Interviewer: The target is endoribonuclease YbeY from a Spirochaetales bacterium: MARVDFYSEEESIDEELLSERVDKIVTILGHPEASLTCAFVTKEHIRELNIAYRGLDEATDILSFSSGESFPSDEDDSLGDLVISLESMRENCQFFKVSEDEELTRLLVHGILHLLDWDHATNEDDEPMIKRQEEIVKSILKE

The starting nanobody, numbered sequentially, is: DVQLQASGGGSVQAGGSLRLSCVASQNIRRFPEMGWYRQVPGSQRERVALILVSRKDYAGSVEGRFTISRDNAKNSIYLQMNNLKPEDSAVYYCRAERKKDYWGQGTQVTVSS

Co-folded model of the target and the binder:
């Protein structure tokens, strides 16, 4: 079973539901014993982090920080950290008219694929990471 | 509001070590980003070290000599300072961010040649 560690600035987070979702995602991806951390921060704070770590002065809904070690290991195999702005996510939900549950699931899948070093490289409409992301989202939401 | 209490400062000769502690009055899992800053009289506070969840970042002048760490069970962060230099002399402040900045009262570090 995957292990998820949580930090949160503003809101009560349904840690049980999120842990279940992360566990399903990493299990589908072949990492059923993975560990990672999820931190929930304000929109203003993630904007500051986006400036500091990506050089972009704009809000974003998620940032991924890999642990820097991806070798399979029997012990302490952390994928890294996800930093999420629920406020930014909710704005995107309103703009694109999707549910919060679907969008949060998509953000988690997207972030975990990045922590697993999936490549966005080059193919326009057939990008393997995005295709895989949407397959997983669809599979989880069916259930 | 969180209260932060910094301690562990003191006087030490160059080449020595000190360990600073910062204890928070609330669960530090509510503060994904925390850090240490320092200030000499007449200057602005400068960043020394940050911890964002598990990611650690240091000012170039202290990299390799200072280590920040977090202990959630003790609601504390620490700054291990090794190979201290006279230019490290300052008041050291811990910081936590959630909507706004929260600062400790500071602890004086004095490094003599």

Designer: All structures and binding outcomes here are computed, not measured.

Interviewer: What do V53A and E97Q do to the nanobody?

Designer: In CDR2, V53 rests on target Y7, T37 and D81. In CDR3, E97 touches target H45 and lies near E48. Computed binding goes up, making this variant the parent. A53 gives up Y7, while Q97 keeps H45 and hydrogen-bonds to E48. Relieving repulsion between two glutamates may help, though the changes come together.

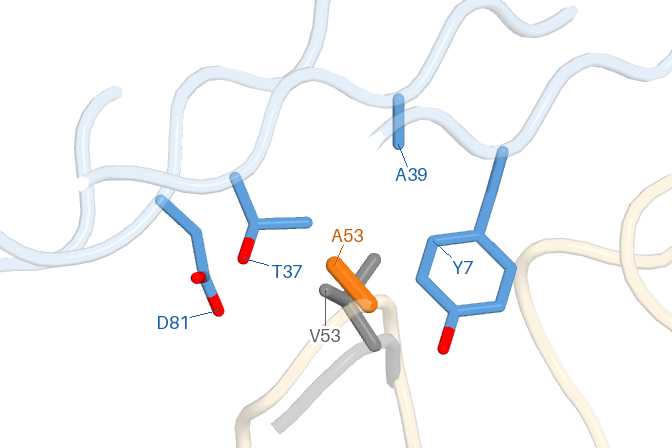
V53A beside target Y7, T37, A39 and D81, with the old side chain gray, the new orange and the target blue. Dashes in these pictures mark polar contacts in a single prediction; a bond that most other predictions lack is treated as absent in the text.

Interviewer: And R30H with P32D, in CDR1?

Designer: R30 hydrogen-bonds to the backbone of target S8 and E9; P32 nestles against Y7, S8, E9, A39 and V41. Predicted affinity is far lower, and no reliable pose emerges. Aspartate probably suits this partly hydrophobic, partly acidic patch poorly.

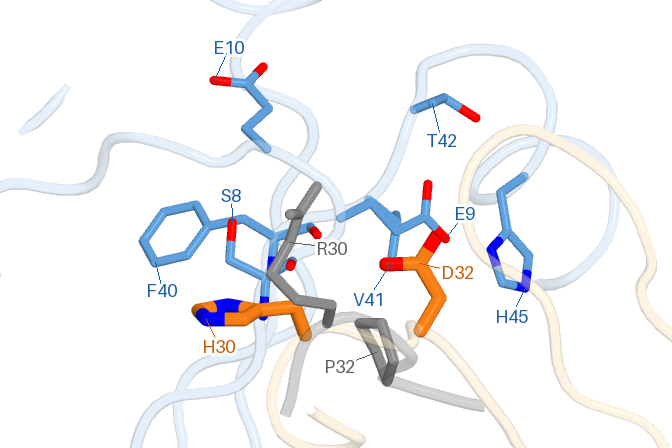
P32D and R30H overlaid on the parent's pose, near target S8, E9 and V41.

Interviewer: What about L52I and S54R?

Designer: L52 lies against target L49 and F65, and S54 hydrogen-bonds to D81 through both backbone and side chain. The pair is predicted to weaken binding greatly. I52 contacts target Y53 instead, and R54 only grazes D81. Losing the hydrogen bonds and the leucine's fit could both matter.

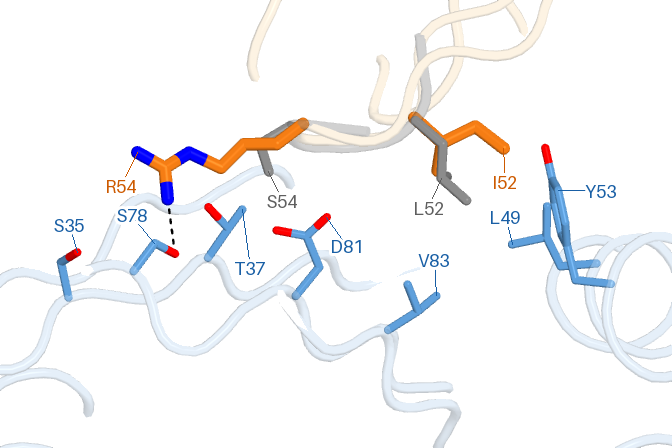
S54R and L52I with target L49, Y53 and D81.

Interviewer: How do P32I and R98N fare?

Designer: P32 sits on the target's Y7 to E9 stretch, A39 and V41; R98 leans on E9. Computed binding goes down sharply. N98 retains E9, but I32 touches only A39, V41 and V83. Hydrophobic contact seems insufficient to replace proline, although removing a positive charge near E9 may also hurt.

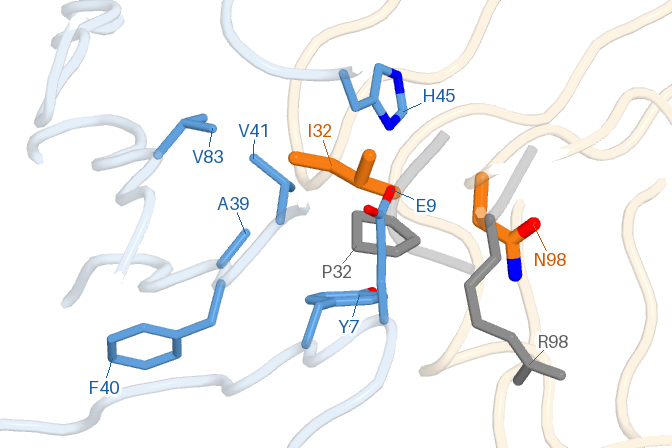
P32I and R98N with target Y7, E9, A39 and V41.

Interviewer: What happens with D57I and K99L?

Designer: D57 only brushes target Y53, and K99 skims E9 and T42. The variant is computed to be strongly unfavorable. I57 settles against Y53, and L99 stays marginally near T42. These small contact differences don't explain the drop.

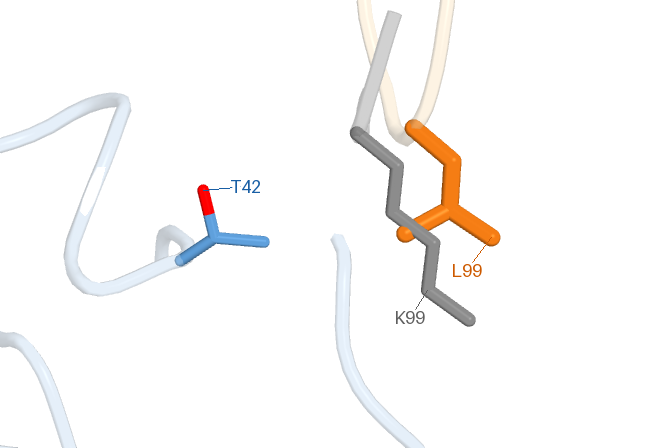
K99L beside target T42.

Interviewer: And P32F with S54Q?

Designer: P32 occupies the patch around target Y7 and V41, while S54 holds D81. Predicted affinity is much lower. The pose shifts, taking F32 to target R106, L107, H110, I130 and Q133, and Q54 to target R54 and S64. The larger side chains may not fit the original site.

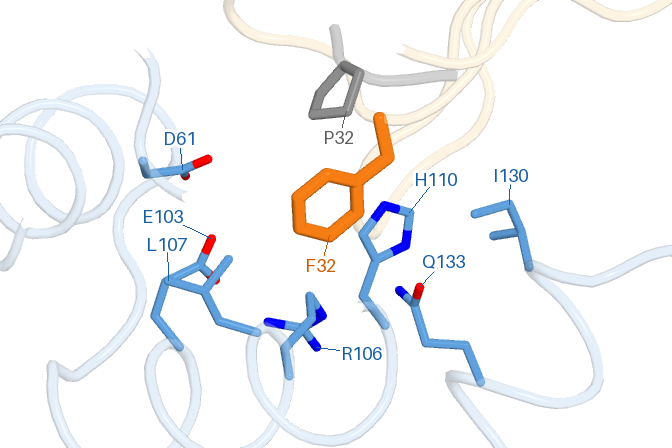
P32F near target R106, L107 and H110, with the old binder overlaid on the new pose.

Interviewer: What of P32R and Q97T?

Designer: P32 contacts target E9 and its neighbors; Q97 touches H45 and hydrogen-bonds to E48. Computed binding falls steeply, leaving no dependable pose. Arginine might complement E9 in charge, but is plausibly too large here. Threonine's share is unclear.

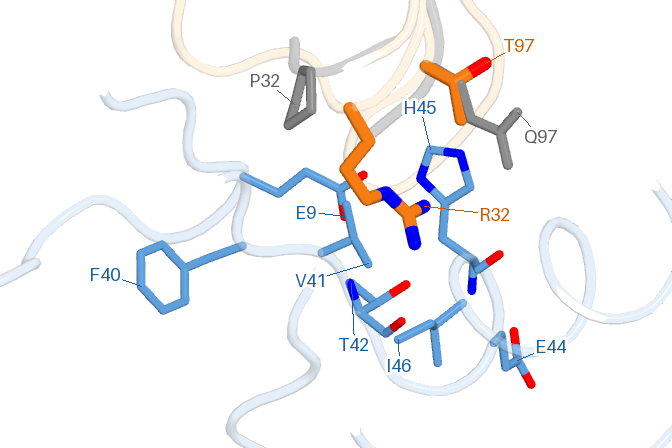
P32R and Q97T overlaid on the parent's pose, near target E9, V41 and H45.

Interviewer: Suppose we combine R29Y and L52I?

Designer: R29 forms a salt bridge with target D5, hydrogen-bonds to the F6 backbone, lies along Y7 and pairs backbones with S8. L52 covers L49 and F65. This is computed to be very unfavorable, and the pose is uncertain. Tyrosine cannot supply the salt bridge, though I52 may contribute too.

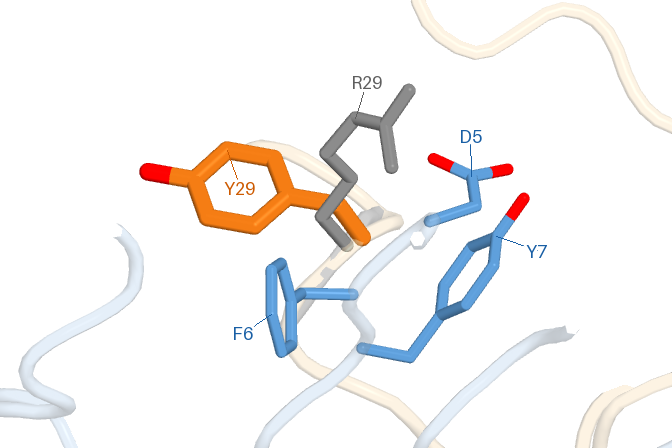
R29Y overlaid on the parent's pose, beside target D5, F6 and Y7.

Interviewer: How about D57E and Q97Y?

Designer: D57 hardly reaches target Y53, while Q97 engages H45 and E48. Predicted affinity is higher, so this becomes the parent. E57 rests on Y53 and hydrogen-bonds to it, probably thanks to its extra length. Y97 keeps H45 without the E48 bond, and binder K99 now contacts T42. Either change could supply the gain.

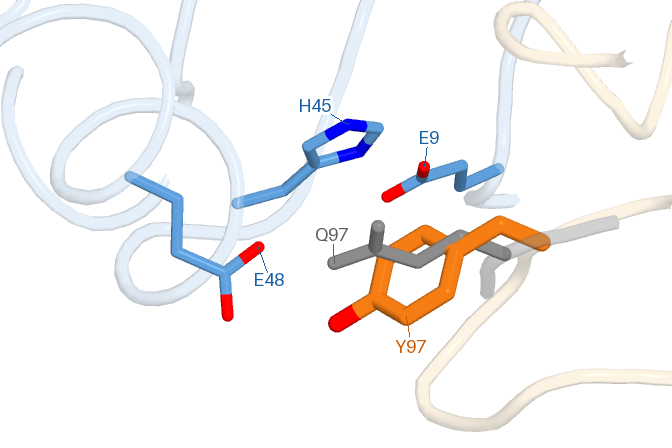
Q97Y with target E9, H45 and E48.

Interviewer: And I28V with R29M?

Designer: I28 grazes target Y7, and R29 grips the stretch from D5 to S8. The changes are predicted to weaken binding severely, with no trustworthy pose. Methionine is long but lacks arginine's charge and hydrogen-bond donors, a likely cost. Valine could also alter the loop.

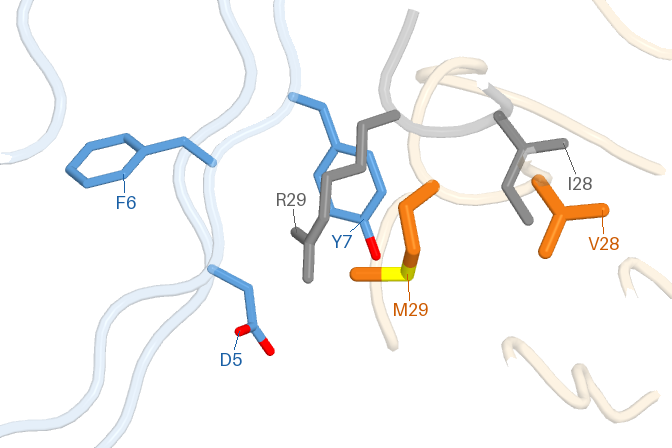
R29M and I28V with target D5, F6 and Y7.

Interviewer: What does R30H do alongside P32M?

Designer: R30 bonds to the target backbone at S8 and E9, and P32 spans Y7 to E9, A39 and V41. Computed binding goes far down. H30 keeps only the S8 bond, M32 only A39 and V41, and binder L52 leaves F65. Proline's rigid ring may be what seats this loop.

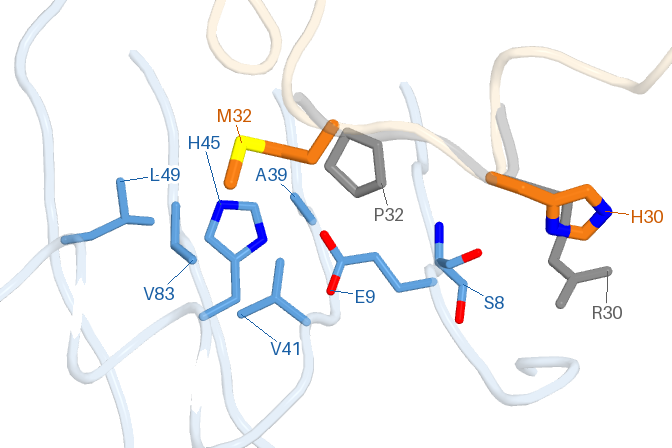
P32M and R30H with target S8, E9, A39 and V41.

Interviewer: And P32D paired with L52W?

Designer: P32 sits beside target E9 and V41, L52 against L49 and F65. Predicted affinity is far lower, without a convincing pose. Aspartate could repel E9, and tryptophan may crowd the leucine's site.

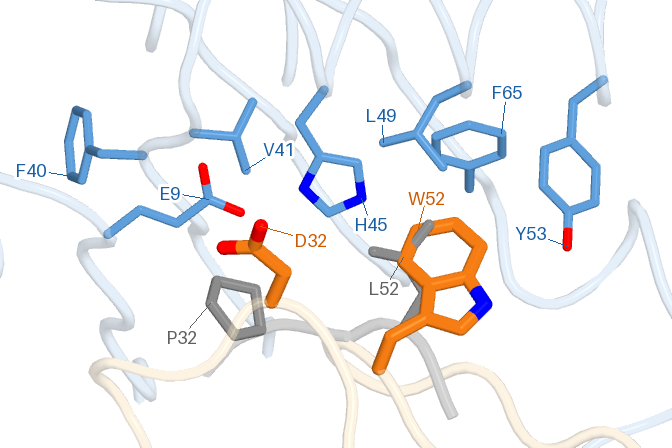
P32D and L52W with target E9, V41, L49 and F65.

Interviewer: What about R29K and Y97L?

Designer: R29 ties into target D5 through S8, and Y97 lies on H45. Computed binding goes down. L97 still touches H45. K29 keeps Y7 and S8 but loses the D5 salt bridge and F6 bond, suggesting that arginine's branched tip matters beyond its charge. Losing the aromatic ring may contribute as well.

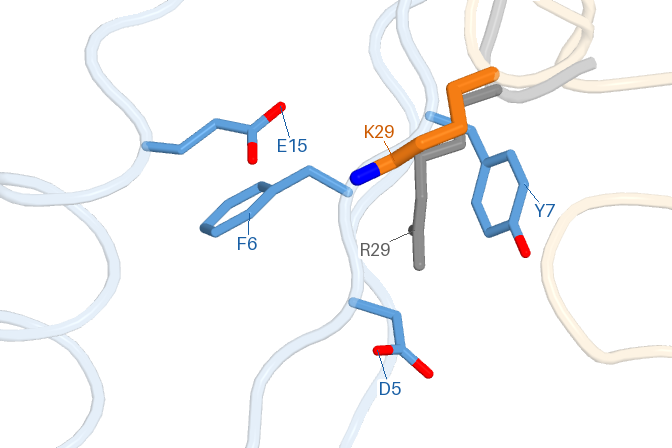
R29K with target D5, F6 and Y7.

Interviewer: How do L50S and S54N compare with the parent?

Designer: L50 lightly touches target Y53, and S54 bonds twice to D81. The pair is computed to be unfavorable. S50 has no lasting target contact, and N54 keeps just the backbone bond. Serine's short hydroxyl seems better placed for D81, though the leucine may count too.

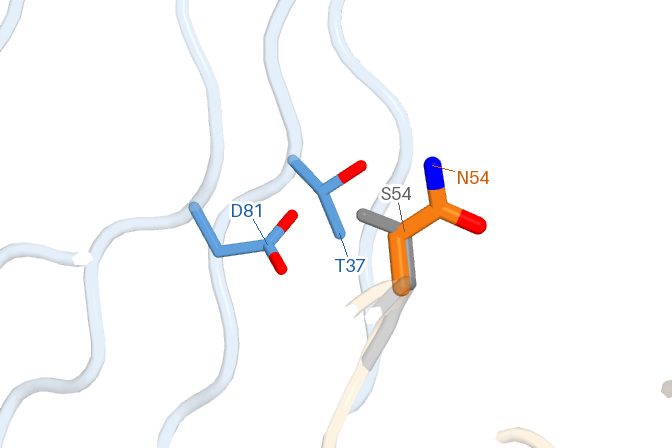
S54N beside target T37 and D81.

Interviewer: And R30S with S54F?

Designer: R30 holds the backbone of target S8 and E9, while S54 holds D81. They are predicted to weaken binding greatly, and no clear pose results. Phenylalanine's ring cannot hydrogen-bond like serine, and S30 removes a positive charge near an acidic loop. Both may matter.

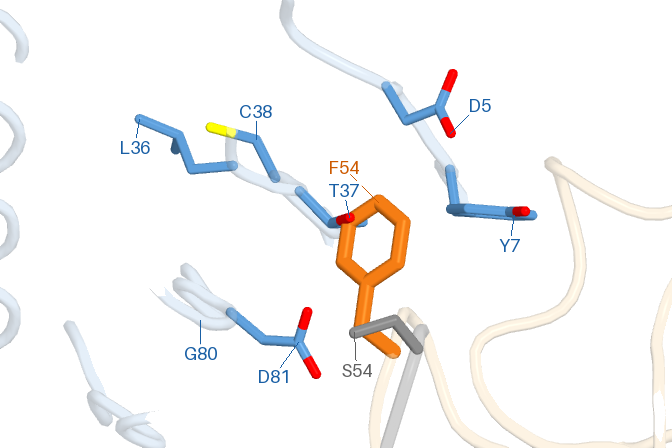
S54F overlaid on the parent's pose, near target Y7, T37 and D81.

Interviewer: What about R30K and R55K?

Designer: R30 bonds to target S8 and E9; R55 lies on F65, with its backbone bonded to D81. Predicted affinity is about the same, and the parent stays. K55 preserves both contacts and adds target Y53, while K30 merely brushes S8 and E9. R30's hydrogen bonds may be dispensable when the charge remains, or K55 may compensate.

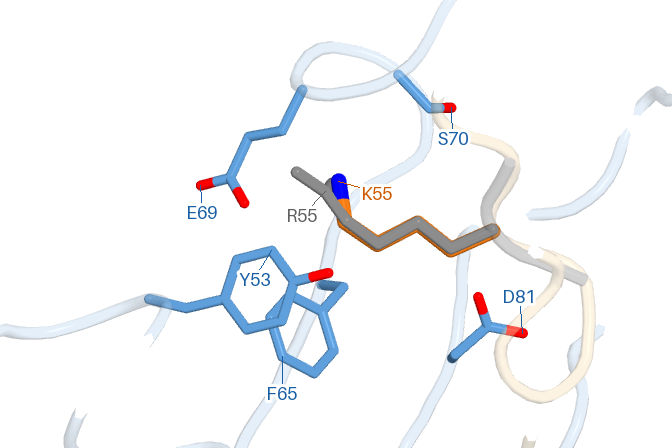
R55K with target Y53, F65 and D81.

Interviewer: Which design comes out best overall?

Designer: The one carrying V53A, D57E and E97Y relative to the start. Its predicted affinity is far higher, and its modelled interface is confident: DVQLQASGGGSVQAGGSLRLSCVASQNIRRFPEMGWYRQVPGSQRERVALILASRKEYAGSVEGRFTISRDNAKNSIYLQMNNLKPEDSAVYYCRAYRKKDYWGQGTQVTVSS

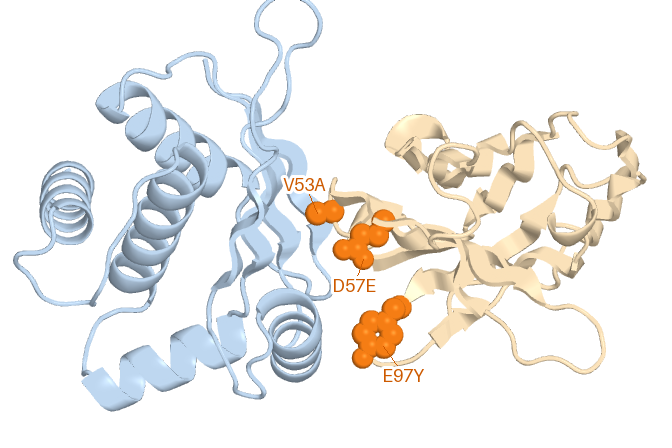
The final complex, target pale blue and binder pale orange, with changed side chains as orange spheres.

Interviewer: So what does this target want from a binder?

Designer: In CDR1, the predictions favor arginine at 29 for target D5 through S8, a positive residue at 30, and proline at 32 for the patch around Y7 and V41. In CDR2, they favor leucine at 52 for L49 and F65, small alanine and serine at 53 and 54 for D81, arginine or lysine at 55, and glutamate at 57 for target Y53. In CDR3, they favor tyrosine at 97 against H45. Binder E33 also holds H45, and framework R70 and N72 meet Y7, but these are never varied.

The predictions argue against replacing R29 or P32, enlarging S54, reshaping L52 and, more tentatively, placing an acid near target E48. Because every variant carries two changes, each single-position preference remains an inference.